Interviewer: The target is an IS200/IS605 family transposase, with this sequence: MQDFKRNRHAVYRLVYHLVVVTKYRHSCITPEMMNRLKEIAIKLFNQWNAEIIEMNGESDHIHILFEAPPQVQLSKLINNFKTVSSRYIRKEFADHLKKHYWKPYFWSRSYMLFTTGGAPLEVIKAYIEQQGKKNG

The starting minibinder is: DINVRIIKRLIENIRYIAKDVEDQDDALFFAQELLKFVKKMKNEKDRKMLEKMLDDLIAEIKRLEAEAAANQ

All structures and effects on binding discussed here are computed rather than measured.

What happens with Asp23Arg, in the loop between the binder's first and second helices?

Designer: It is predicted to be neutral, so the starting design remains the parent, the best design so far and the basis for the next mutant. Asp23 forms a salt bridge with target Arg109, whereas arginine puts a like charge beside it. That would normally be unfavorable, and the contacts don't explain why it is tolerated.

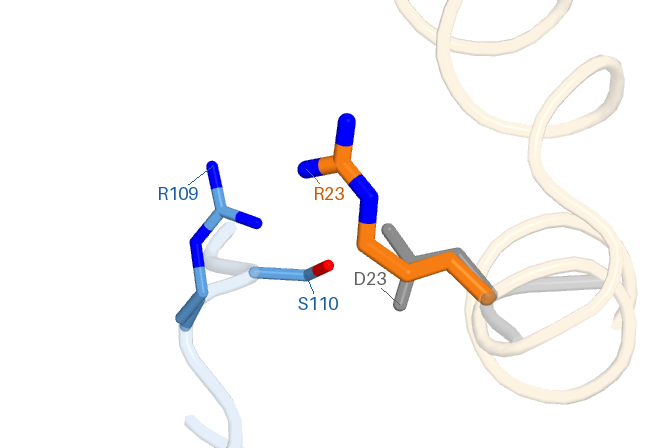
Asp23Arg near target Arg109 and Ser110, with the old side chain gray, the new one orange and target residues blue. In every panel, a dashed line is a polar contact in that particular model; only those that persist from model to model count as bonds in the text.

Interviewer: What about Arg9Gln, in the binder's first helix?

Designer: Predicted affinity is about the same, and the parent stays. The binder shifts on the target, but neither arginine nor glutamine makes a consistent contact with it from this position.

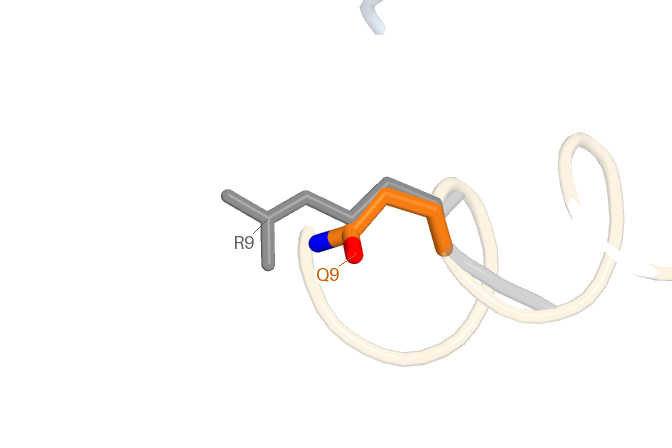
Arg9Gln, with no target residue near enough to be drawn.

Interviewer: How does Asp25Glu, in the second helix, fare?

Designer: Computed binding hardly changes, so it isn't kept. Asp25 has a backbone hydrogen bond with target Arg25, while the longer glutamate rests against that residue. The binder also moves, letting its Glu33 hydrogen-bond to target Tyr127 and its Lys36 lie against the same tyrosine, with no net predicted benefit.

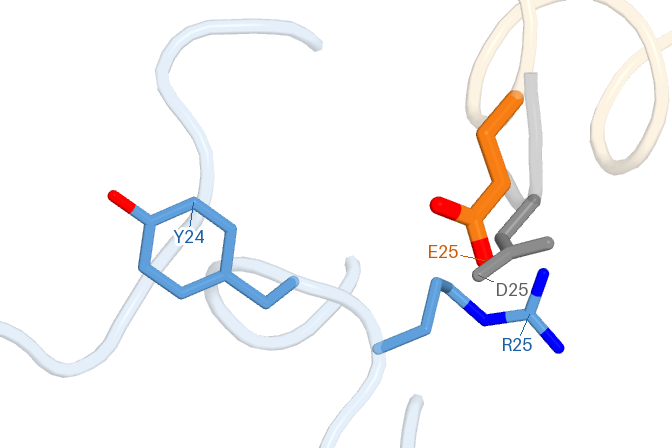
Asp25Glu beside target Tyr24 and Arg25.

Interviewer: And Leu34Trp, further along that helix?

Designer: It is predicted to weaken binding, and leucine stays. Leu34 only grazes target Met112, and the mutant can't be placed reliably on the target. The bulky indole may not fit there, though that is an inference without a dependable structure behind it.

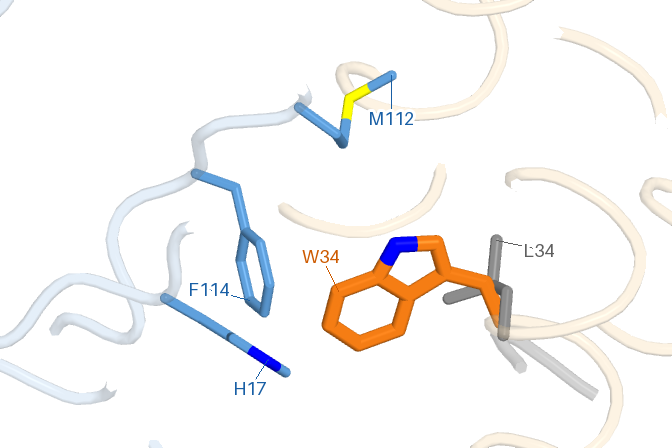
Leu34Trp with target His17, Met112 and Phe114.

Interviewer: What does Phe30Asn do, also in the second helix?

Designer: Predicted affinity decreases, so the parent keeps phenylalanine. Its ring lies on a largely hydrophobic patch formed by target Val19, Val21, Ser110, Tyr111 and Met112. With asparagine, the binding arrangement is uncertain. A small polar amide probably can't replace the broad nonpolar surface of an aromatic ring.

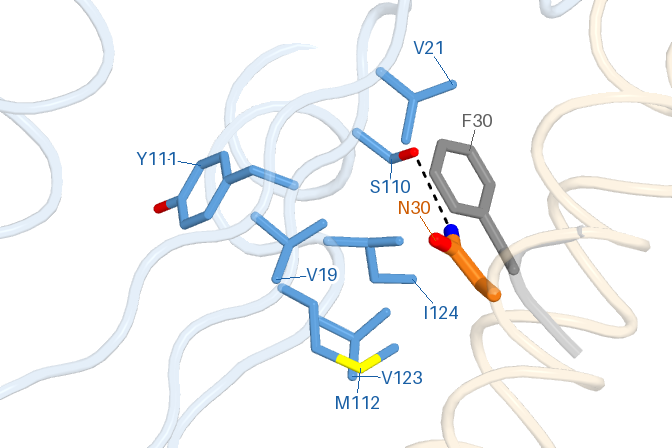
Phe30Asn with target residues including Val19, Val21, Ser110, Tyr111 and Met112.

Interviewer: Back at binder position 25, how does Asp25His compare?

Designer: It leaves predicted affinity essentially unchanged and isn't carried forward. Histidine leans against target Arg25 in place of the backbone hydrogen bond, much as glutamate does. In this parent, a negative charge here seems dispensable.

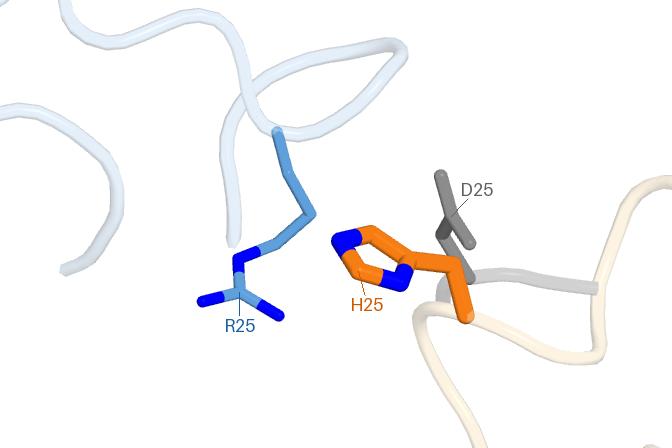
Asp25His next to target Arg25.

Interviewer: What is the effect of Phe37Ile, in the second helix?

Designer: The substitution is predicted to be neutral, and the parent stands. Phe37 contacts target Phe114 and Thr116, while isoleucine retains only Phe114. Neither the aromatic ring nor the contact with Thr116 appears essential.

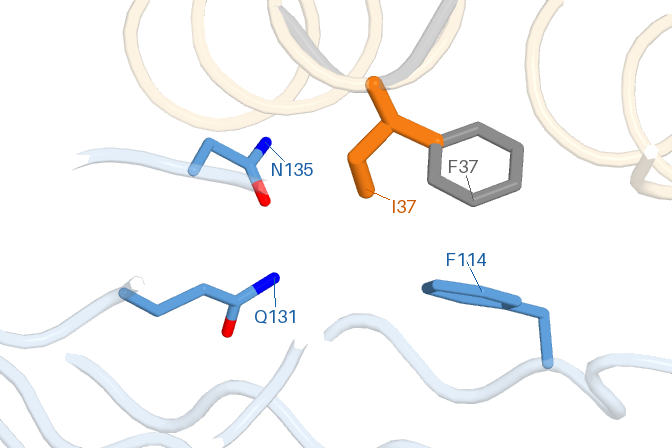
Phe37Ile with target Phe114, Gln131 and Asn135.

Interviewer: Returning to the first helix, what about Arg9Val?

Designer: Computed binding goes down, so arginine stays. Arg9 has no consistent target partner and the mutant's placement is unreliable, so contacts offer no explanation. One possibility is the binder's own fold: arginine and the tolerated glutamine both suit a helix, whereas beta-branched valine suits it less.

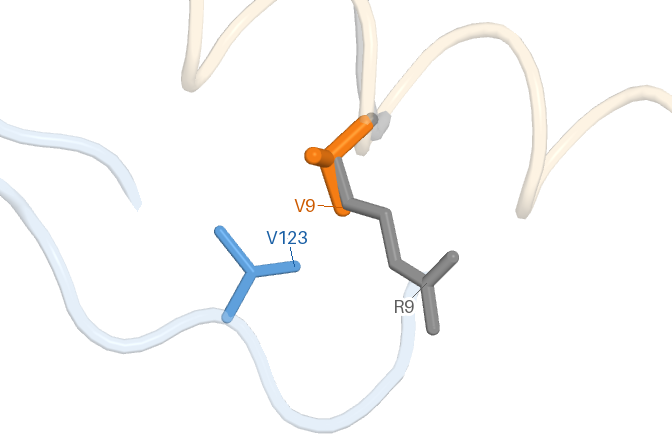
Arg9Val with target Val123.

Interviewer: How does the binder respond to Phe37Met?

Designer: Predicted affinity is level with the parent's, and the mutant is set aside. The binder repositions, and the flexible methionine keeps target Phe114 while exchanging Thr116 for His17 and Tyr127. These different neighbors appear to serve about equally well.

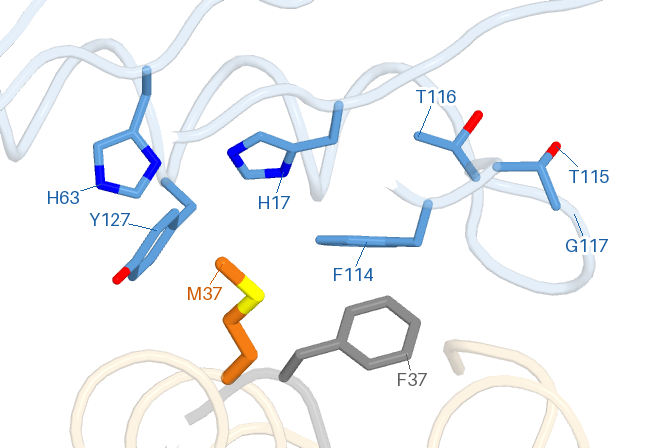
Phe37Met among target residues including His17, Phe114, Thr116 and Tyr127.

Interviewer: And a charged residue there, Phe37Asp?

Designer: That too is predicted to be neutral, so Phe37 remains. Aspartate only brushes target His17 and Phe114, but the binder shifts and its Asp25 gains a salt bridge with target Arg25. This might offset the lost packing, or position 37 may simply contribute little, which would also fit isoleucine and methionine.

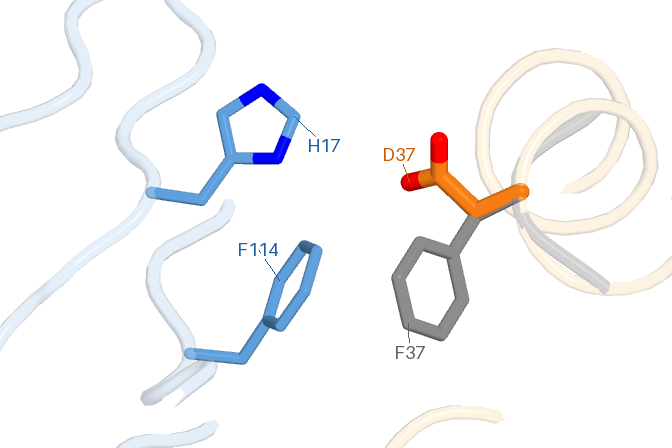
Phe37Asp near target His17 and Phe114.

Interviewer: What comes of Asp23Lys, in the binder's loop?

Designer: Computed binding holds steady, and the parent is unchanged. The salt bridge to target Arg109 disappears, and lysine makes only glancing contact with target Ser110. Binder Asp25 gains a salt bridge with target Arg25, which may compensate. Since arginine is tolerated too, the acid at position 23 probably adds little overall.

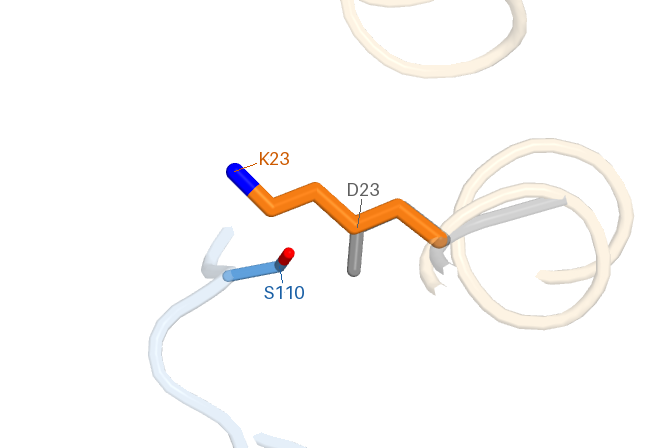
Asp23Lys beside target Ser110.

Interviewer: What about Ile6Ser, early in the first helix?

Designer: Predicted affinity is much higher, and this mutant becomes the parent. Ile6 scarcely reaches target Thr115, whereas serine sits against target Leu121 as the binder settles into a different position. Binder Leu10 gains contact with target Met112, and binder Asp25 forms the salt bridge with target Arg25.

That bridge also appears in neutral mutants, so it is unlikely to explain the gain alone. More plausibly, a smaller, polar side chain lets the first helix seat better against the target.

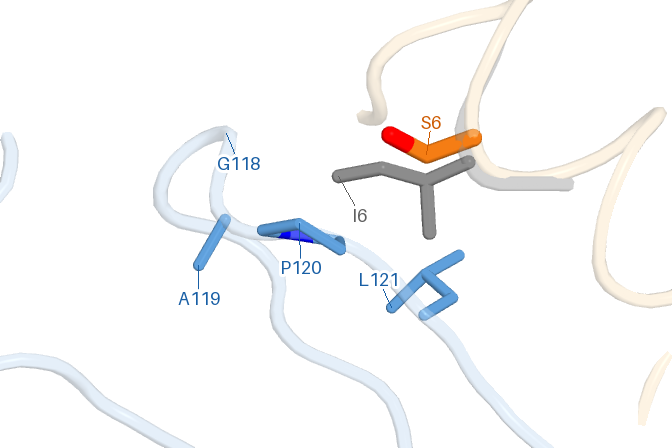
Ile6Ser with target Gly118, Ala119, Pro120 and Leu121.

Interviewer: On that parent, what does Asp23Leu do?

Designer: It is predicted to strengthen binding and is carried forward with Ser6. Leucine trades the salt bridge with target Arg109 for packing against the same residue. The binder shifts, bringing its Glu22 against target Tyr24 and its Asp26 against target Val21, while its Asp25 gains a backbone hydrogen bond with target Arg25.

Arginine has a hydrocarbon stretch that leucine can cover, and binder Asp20 and Glu22 already pair with the charge of Arg109. Another acid may therefore be redundant, which fits the neutral arginine and lysine mutants, although those come from the earlier parent.

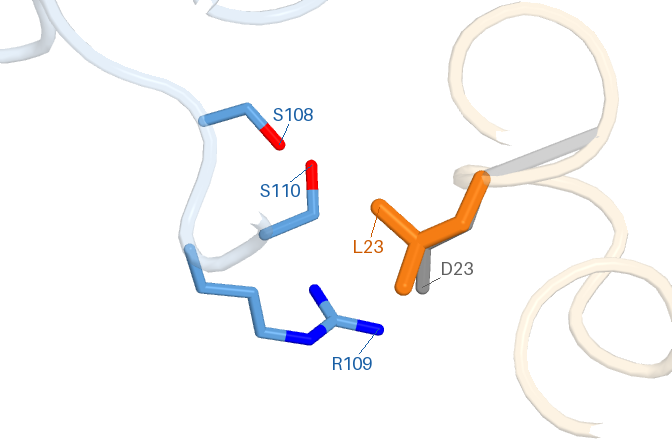
Asp23Leu with target Ser108, Arg109 and Ser110.

Interviewer: How does Phe30Tyr, in the second helix, compare?

Designer: There is no appreciable change in predicted affinity, so phenylalanine stays. Tyrosine covers the same target patch and adds hydrogen bonding to Ser110, including its backbone, while binder Leu34 gains contact with target Phe114. The cost of taking the hydroxyl out of water may cancel those gains. Alongside the asparagine mutant, this suggests that the ring is what matters.

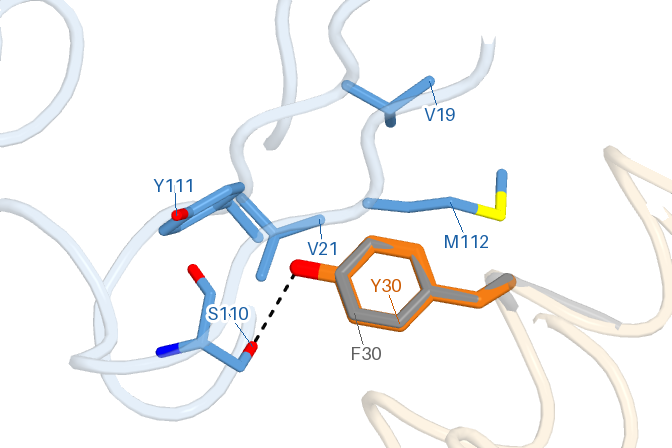
Phe30Tyr against target Val19, Val21, Ser110, Tyr111 and Met112.

Interviewer: And Glu22Gly, in the binder's loop?

Designer: It is predicted to be strongly deleterious, and the parent keeps glutamate. Glu22 forms salt bridges with target Lys23 and Arg109 and rests against Tyr24, while glycine holds no lasting contact. As the binder moves, its Asp20 and Leu23 lose their interactions with target Arg109, and its Asp26 leaves target Val21. Glu22 probably anchors the whole loop, and glycine's flexibility may add to the loss.

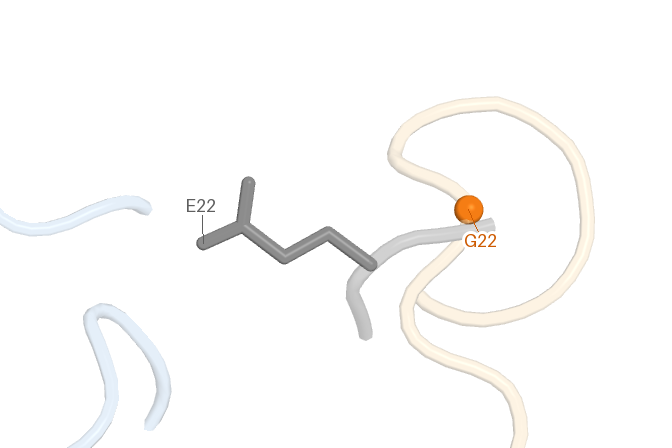
Glu22Gly, with no target residue close enough to be shown.

Interviewer: What happens with Leu10Ala, in the first helix?

Designer: Computed binding goes up, and the substitution is kept. Leu10 lies against target Met112 and Phe114, whereas alanine only skims Leu113 and Phe114. The binder shifts, however, so that its Ser6 nestles against target Thr115 and hydrogen-bonds to that residue's backbone, and its Ile17 meets target Ser110. Binder Asp25 loses its backbone hydrogen bond with target Arg25.

Less bulk at position 10 may let the rest of the helix fit more closely, outweighing the packing given up.

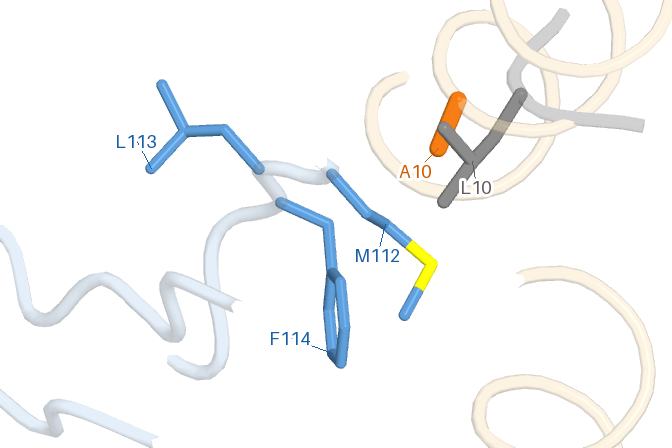
Leu10Ala with target Met112, Leu113 and Phe114.

Interviewer: Which design is best overall?

Designer: Ile6Ser+Leu10Ala+Asp23Leu, whose predicted affinity is much higher than the starting design's and whose interface is modelled with confidence. Its sequence is: DINVRSIKRAIENIRYIAKDVELQDDALFFAQELLKFVKKMKNEKDRKMLEKMLDDLIAEIKRLEAEAAANQ

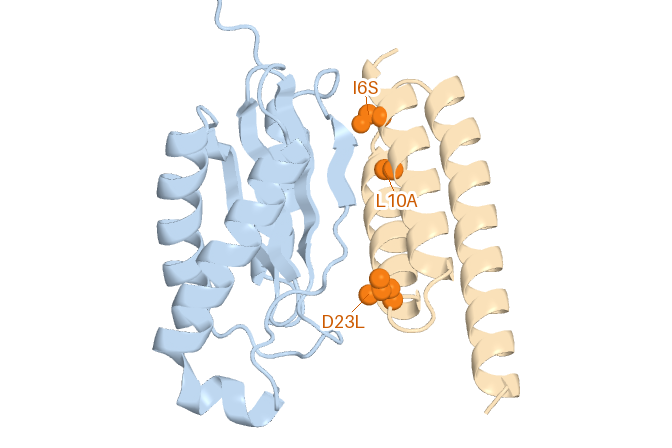
The whole final complex, with the target pale blue, the binder pale orange and the side chains from Ile6Ser+Leu10Ala+Asp23Leu as orange spheres.

Interviewer: What does this target want from a binder?

Designer: The predictions favor an aromatic ring at binder position 30, over target Val19, Val21 and Met112, and a glutamate at 22 to engage target Lys23, Tyr24 and Arg109. Next to that glutamate, they prefer nonpolar leucine at 23 to another acid. In the first helix they favor small side chains, serine at 6 and alanine at 10, apparently so that the helix can settle along the target from Ser110 to Thr115.

Other binder residues support the modelled interface, though no mutant tests them. Asp20 pairs with target Arg109, Asp26 hydrogen-bonds to target Ser108 and Ser110, Phe29 lies against target Val21, Arg25 and His61, and Glu33 hydrogen-bonds to target His63 and Tyr127. Binder positions 25 and 37 touch the target but accept varied side chains, at least in the starting design.

The predictions disfavor valine at binder position 9, tryptophan at 34, a small polar residue such as asparagine at 30 and, most strongly, glycine in place of Glu22.